# Side-chain swaps in a nanobody against phosphoribosyl-AMP cyclohydrolase

The starting design was a 125-residue nanobody that lay against phosphoribosyl-AMP cyclohydrolase from Thiobacillus denitrificans, using all three CDR loops and part of its framework. All structures and changes in binding came from computation, not experiment.

Target sequence: MSDWLDAVKWDAQGLVPAIAQDAASGEILMVAWMNREALEETARTGRGVYFSRSRHKLWRKGEESGHVQTVSEIRLDCDNDVILLKIEQLGGIACHTGRRSCFFHKLTTDDRGHADWVATEPVLKNPDEIYRR

Starting design: EVQLLESGGGEVQPGGSLRLSCAASGFTVSDYITSWYRQAPGKQREWVSTIFSDGLTVYAESVKGRFTISRDNAKNTLYLQMSSLRAEDTAVYYCAKHGAYPDPRTGTLRFRYYWGQGTLVTVKP

Computed backbone of the complex, before any changes:
Amino acid sequence: MSDWLDAVKWDAQGLVPAIAQDAASGEILMVAWMNREALEETARTGRGVYFSRSRHKLWRKGEESGHVQTVSEIRLDCDNDVILLKIEQLGGIACHTGRRSCFFHKLTTDDRGHADWVATEPVLKNPDEIYRR
Amino acid sequence: EVQLLESGGGEVQPGGSLRLSCAASGFTVSDYITSWYRQAPGKQREWVSTIFSDGLTVYAESVKGRFTISRDNAKNTLYLQMSSLRAEDTAVYYCAKHGAYPDPRTGTLRFRYYWGQGTLVTVKP
């Protein structure tokens, strides 16, 4: 078990980025961070587990919000420094903003050619309702 | 082998209640992620509820407050208590186990769902 964890190129803080991709549609839903313990638990349980840099602890995705992820496959990129999780996002909302995906800002130009980031995806559930239960 | 046997389906009036059961064999229910899914005629299978090995329960928005997932570890059985039933709850309900399934040809670690045969719930219009 631990030999495969040693193949990962953990950064100076013992972390690696992890991409969560919807297994059925191929949509990229979110990016988060994993430490060694998070990746081990994910592989053992088939549940999406990350590491919260701000809280300095494991983040079992959805433990508080109910937006839990079940994993179908785990991949490591060609340089051994990014994890891809193929997942089912239970309830269909991966983002704390209530959107399906965290990638909802699109680079958009106006009729004068000025570029800006524009929110374009629907809020599927109000974040106040998610976190107040 | 892994077996999941659903029961408790039937015909019910709107506002009624049913309890579905899923008798499991070949694995211990409390060691795995276990779920209820449903499939209405002509529609794709849809997630209803999940209970995790640590006891965390989660529900699809359409059933929150009306359905309760639970398990009885002594009987190795998963339950779905359904109340305030509506016509749109009419479906075949499936019990599911989520677990590791290494690819037998390549050894690739995969996780998959193991499904029961389903039990029909009909809510009269």

Residues are numbered sequentially, without an antibody scheme. In CDR3, His98 and Phe111 hydrogen-bonded to the backbone of a target strand at Val71 and Ser72, while Ile33 of CDR1 rested on the target's Thr70. CDR2 covered target residues Arg47 and Val68. From the framework, Tyr37, Trp47 and Glu61 met the target's Glu88, Leu90 and Lys125, respectively.

## 1. F52L/T57L/T108S

Phe52 lay against the target's Arg47 and Val68, Thr108 grazed its Glu73, and Thr57 had no lasting contact. The design came out ahead in the prediction and became the baseline. Leu52 kept the Val68 contact, while Leu57 and Ser108 stayed clear of the target. A smaller hydrophobe may have fitted position 52 better, though no swap was isolated.

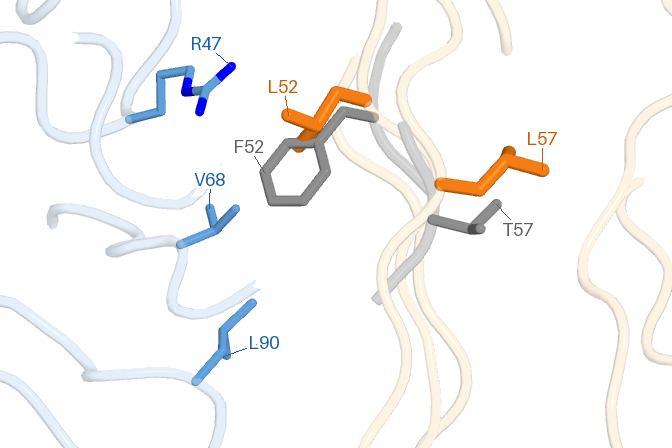
F52L and T57L near target Arg47, Val68 and Leu90, with old side chains gray, new ones orange and target residues blue. Here and below, any dashes link polar atoms that lie close in one sampled model; some don't hold up in repeat predictions, and the text doesn't count them.

## 2. T34M/P102I

Neither Thr34 in CDR1 nor Pro102 in CDR3 steadily touched the target. Predicted binding was stronger, and both swaps were carried forward. The new residues made no steady contact either, leaving the gain unexplained.

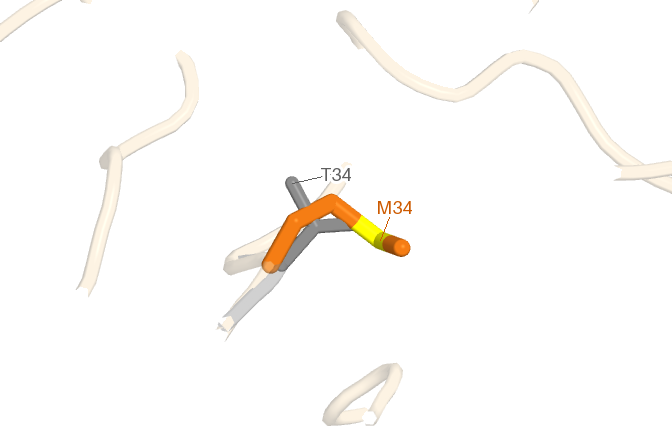
T34M, with no target residue close enough to draw.

## 3. Y113K

Tyr113 in CDR3 hydrogen-bonded to the target's Thr70 and Glu88. With lysine there, the design fell behind in the prediction. Lys113 formed a salt bridge with Glu88 but lost Thr70, suggesting that a flexible charge could not replace a rigid ring whose hydroxyl served both partners.

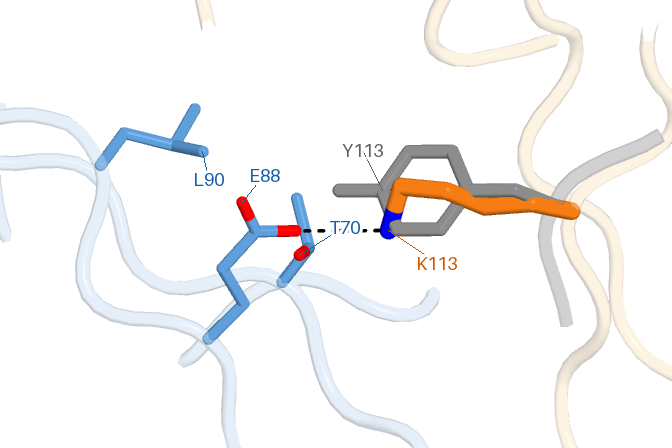
Y113K with target Thr70, Glu88 and Leu90.

## 4. L52E

In the baseline, Leu52 rested on the target's Arg47 and Val68. The swap made predicted binding far weaker. Glu52 kept both contacts and paired with the arginine's charge, while binder Tyr37 lost its packing against target Glu88. Stripping water from a carboxylate beside valine probably cost more than the salt bridge returned.

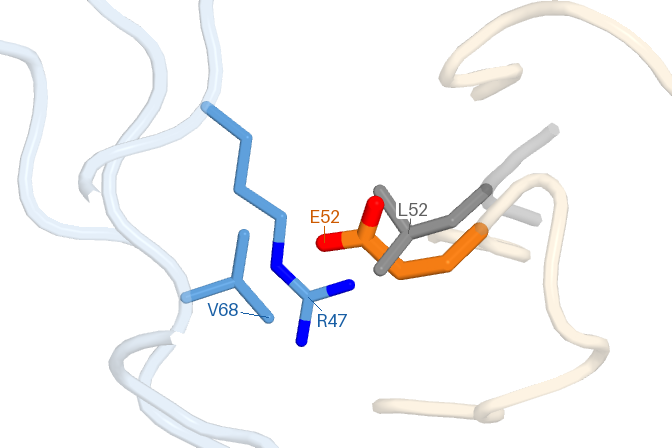
L52E with target Arg47 and Val68.

## 5. L52F/S108T

Two starting residues were restored, replacing Leu52, on target Arg47 and Val68, and the uninvolved Ser108. This design came out behind in the prediction. Phe52 touched the same pair and Thr108 brushed target Glu73, but binder Tyr37 and Thr50 lost packing on target Glu88 and Leu90. The larger ring may have disturbed the surrounding fit.

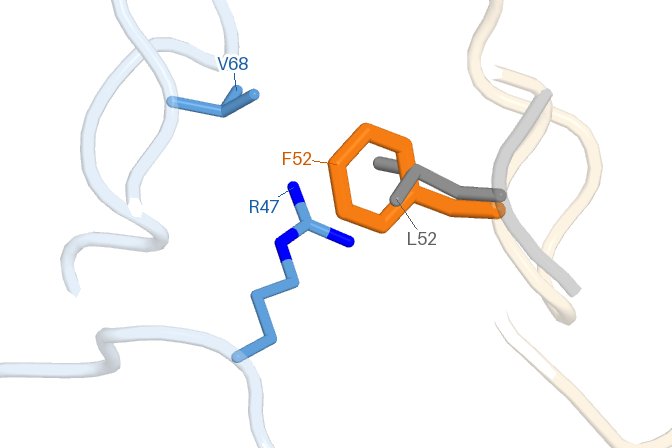
L52F with target Arg47 and Val68.

## 6. L52F/L109Y

The same swap over target Arg47 and Val68 was combined with one at Leu109, a CDR3 residue without a steady partner. Predicted binding was about unchanged, and the baseline stood. Phe52 retained leucine's contacts, and Tyr109 hydrogen-bonded to the backbone of target Ala43, perhaps offsetting a cost at position 52.

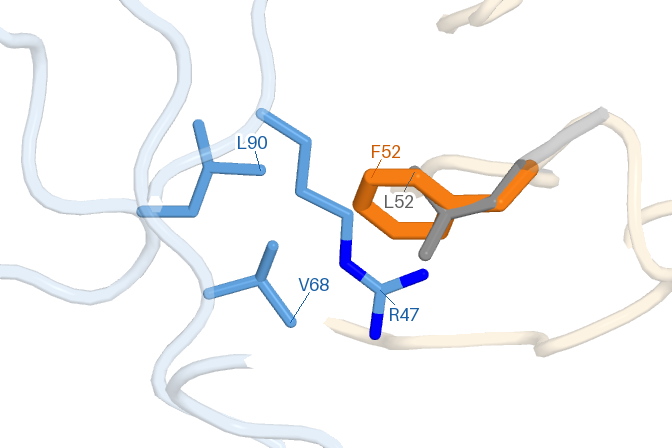
L52F with target Arg47, Val68 and Leu90.

## 7. I33Q/R110K/F111L

Ile33 touched target Thr70, Arg110 formed a salt bridge with target Glu73, and Phe111 nestled among target Ala43, Gly46, Val71 and Ser72. The design fell far behind in the prediction. It could not be placed reliably, so its contacts were uncertain. Losing the ring and the hydrophobic Ile33 together plausibly removed important anchoring.

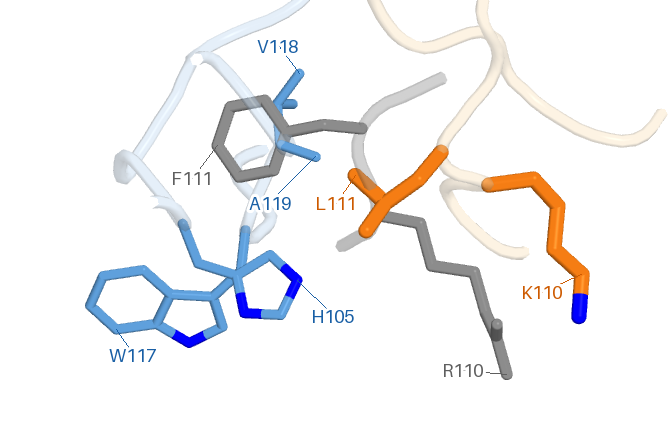
F111L and R110K, with the baseline overlaid on this design's pose, near target His105, Trp117, Val118 and Ala119.

## 8. L52D/H98N/R110K

Leu52 covered target Arg47 and Val68, and Arg110 paired with target Glu73. His98 lay on the target's Gly46 and Thr70 and bonded to its Val71. Predicted binding weakened greatly. Asp52 gained a salt bridge to Arg47 but gave up the packing, while Asn98 and Lys110 only skimmed the strand. The loss of close fit at several sites was a likely cause.

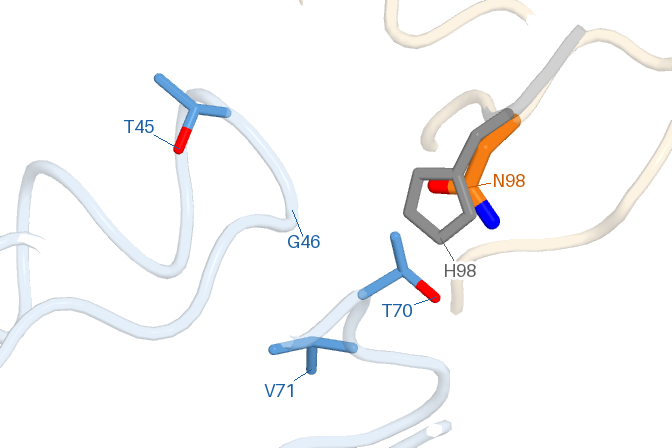
H98N with target Thr45, Gly46, Thr70 and Val71.

## 9. V58W/F111W

Val58 in CDR2 sat on target Gly66 and Val68, and Phe111 lay between the target's helix at Ala43 and its strand. The prediction put this design far behind. Trp58 spread over target Ser65 to His67 and Arg133, and Trp111 additionally reached target Glu73 and Ile74, but binder Tyr37 no longer packed against target Glu88. The added bulk may have strained the overall fit despite touching more surface.

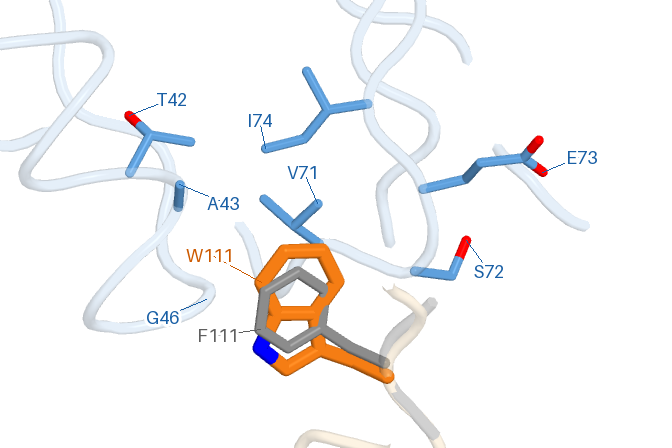
F111W with target Ala43, Gly46 and Val71 to Ile74.

## 10. L109F

Leu109 had no persistent contact with the target. Phenylalanine gave slightly stronger predicted binding and entered the baseline. Phe109 lightly touched target Ala43, while binder Arg110 lost its salt bridge to target Glu73. A little extra hydrophobic cover on the helix could account for the small gain.

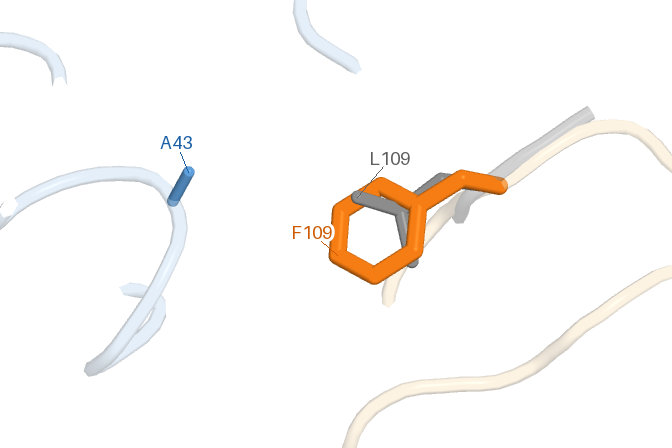
L109F with target Ala43.

## 11. L52W/H98V/F111V

Leu52 met target Arg47 and Val68, while His98 and Phe111 both lay against target Gly46 and the adjacent strand. Predicted binding was much weaker, and no dependable pose emerged. Short, branched valines may have left gaps under CDR3 while tryptophan crowded CDR2, but these effects could not be separated.

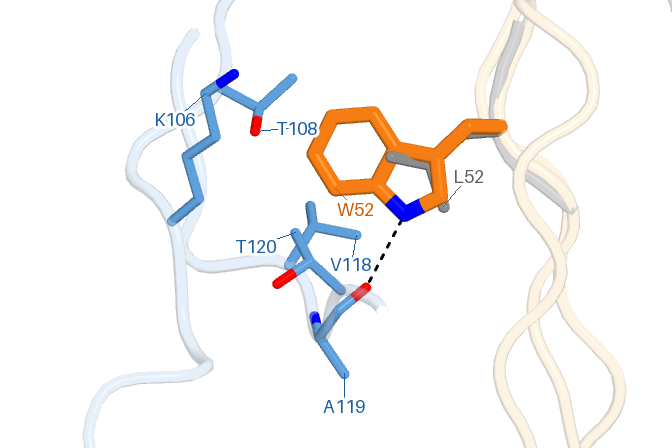
L52W, with the baseline overlaid on this design's pose, near target Lys106, Thr108 and Val118 to Thr120.

## 12. I33Y/H98Y/F111I

Ile33 now touched target Arg47 as well as Thr70, beside the patch held by His98 and Phe111. Replacing all three left the design far behind in the prediction, with its placement in doubt. Two tyrosines were possibly too large around Thr70, and isoleucine lacked phenylalanine's flat face.

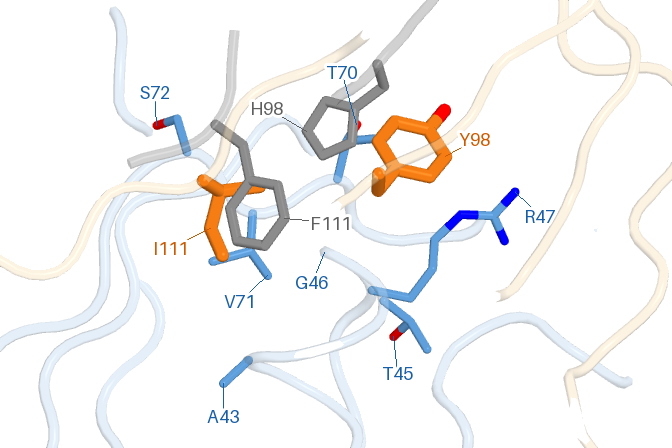
F111I and H98Y with target Ala43, Gly46 and Thr70 to Ser72.

## 13. L56Y/R110S

Leu56 in CDR2 only brushed target Arg47, Gly62, Glu63 and Val68, as Arg110 did target Ser72 and Glu73. Binding was predicted to be weaker. Ser110 remained marginal, and Tyr56 hydrogen-bonded to target Arg133 and the backbone of Gly62 and Glu63. However, binder Asp54 lost its salt bridge to Arg47, which may have outweighed those bonds.

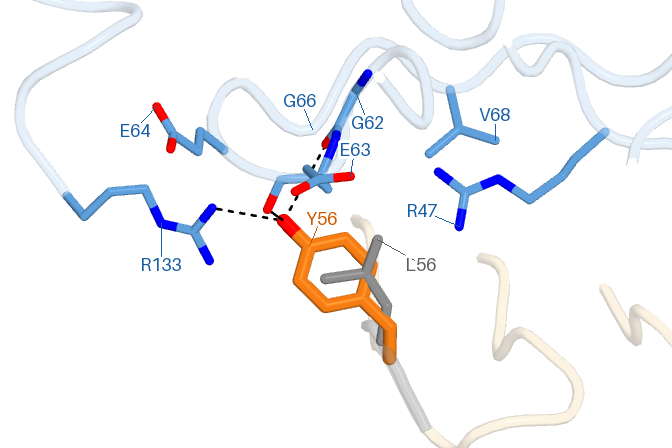
L56Y with target Arg47, Gly62, Glu63 and Arg133.

## 14. H98L

His98 pressed against target Gly46 and Thr70 and bonded to the backbone of target Val71. The design came out roughly level in the prediction and was not carried forward. Leu98 preserved the packing without the hydrogen bond, and binder Tyr113 lost its bond to target Glu88. Filling this space apparently mattered more than polarity.

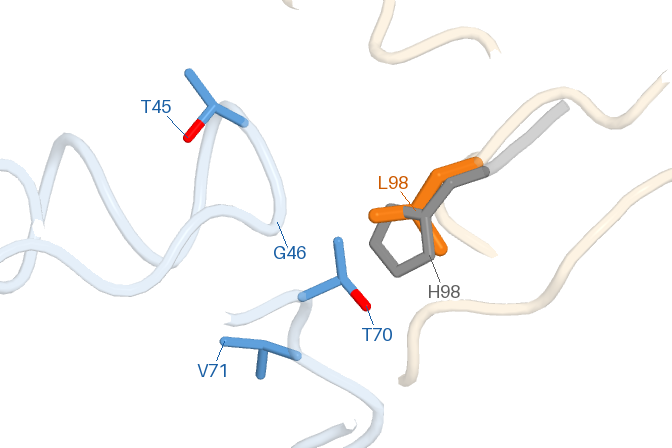
H98L with target Thr45, Gly46, Thr70 and Val71.

## 15. L52I/D54Y

Both old residues engaged target Arg47, Leu52 through packing and Asp54 through a salt bridge. Predicted binding dropped sharply. Ile52 touched only target Val68, and Tyr54 offered Arg47 a hydrogen bond in place of a charge. Binder Phe111 also lost its hold on target Gly46, Val71 and Ser72, suggesting that the disturbance spread to CDR3.

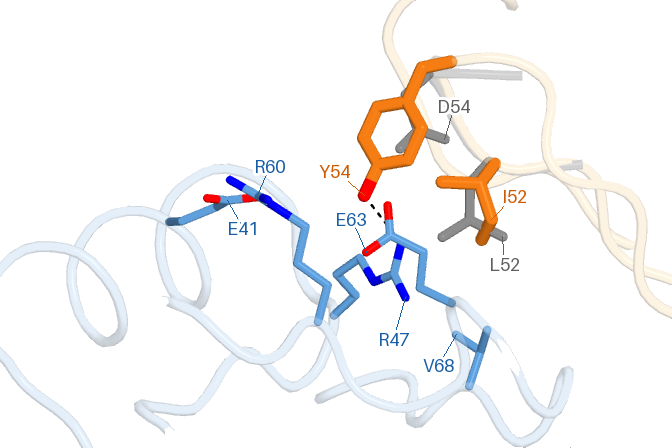
D54Y and L52I with target Arg47, Glu63 and Val68.

## 16. T50F/L52D/R110L

Thr50 in CDR2 rested on target Leu90, Leu52 covered target Arg47 and Val68, and Arg110 grazed the strand. The design finished far behind in the prediction. Phe50 additionally reached target Val68 and Thr70, and Leu110 lay on target Glu73. Asp52 paired with Arg47, but binder Asp54 lost that partner and binder Ile33 left Thr70. Competing acids and crowding by the ring were both plausible causes.

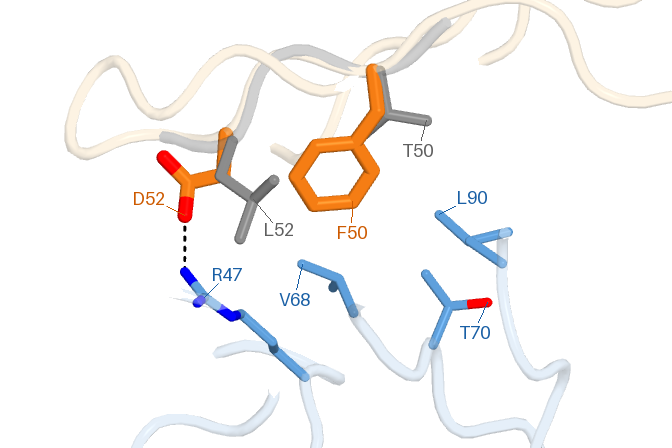
T50F and L52D with target Arg47, Val68, Thr70 and Leu90.

## 17. I33H/F111N

Ile33 lay on target Arg47 and Thr70, and Phe111 on target Ala43, Thr45, Gly46 and Val71. Far weaker predicted binding followed. His33 kept both contacts and bonded to the Thr45 backbone, but Asn111 scarcely reached target Ser72. The pose shifted and binder Tyr101 moved onto Ala43 and Val71, probably because the small polar side chain left that patch uncovered.

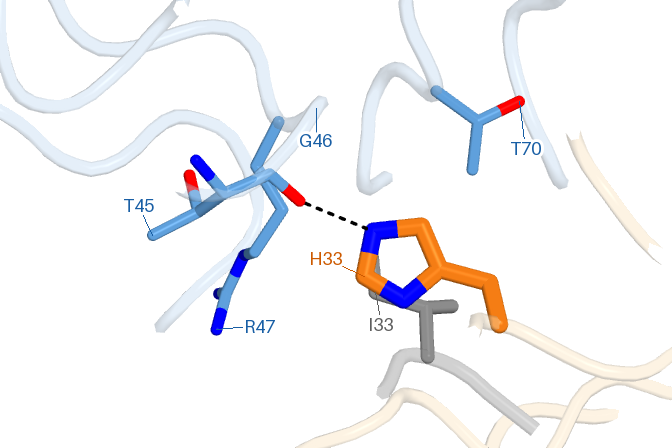
I33H with target Thr45, Gly46, Arg47 and Thr70.

## The final design and the target's preferences

Design 10 was the best overall, carrying T34M/F52L/T57L/P102I/T108S/L109F. Its interface was modelled confidently, and its predicted binding was far stronger than that of the start.

Final design: EVQLLESGGGEVQPGGSLRLSCAASGFTVSDYIMSWYRQAPGKQREWVSTILSDGLLVYAESVKGRFTISRDNAKNTLYLQMSSLRAEDTAVYYCAKHGAYIDPRTGSFRFRYYWGQGTLVTVKP

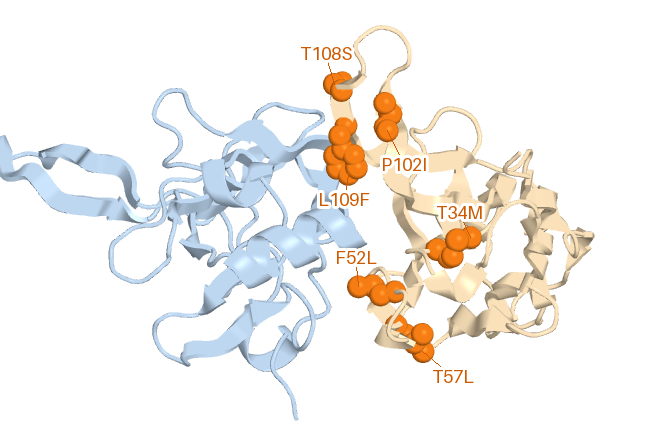
The final complex, with the target pale blue, the binder pale orange and side chains differing from the start as orange spheres.

The predictions favored phenylalanine at binder position 111, between the target's helix and strand. Every replacement fared far worse, although each came with other swaps. Nearby, they favored histidine or leucine at 98, tyrosine over lysine at 113 and, slightly, phenylalanine at 109. Around target Arg47 and Val68, the preferred arrangement divided the work, with Leu52 supplying packing and Asp54 supplying charge. Binder Ile33, Thr50 and Val58, never swapped alone, and Tyr37, Trp47 and Glu61, never varied, completed the interface.

The predictions disfavored an acid at 52, and combinations that put bulkier aromatics at already packed positions. New salt bridges and hydrogen bonds seldom helped when they came at the expense of existing contacts.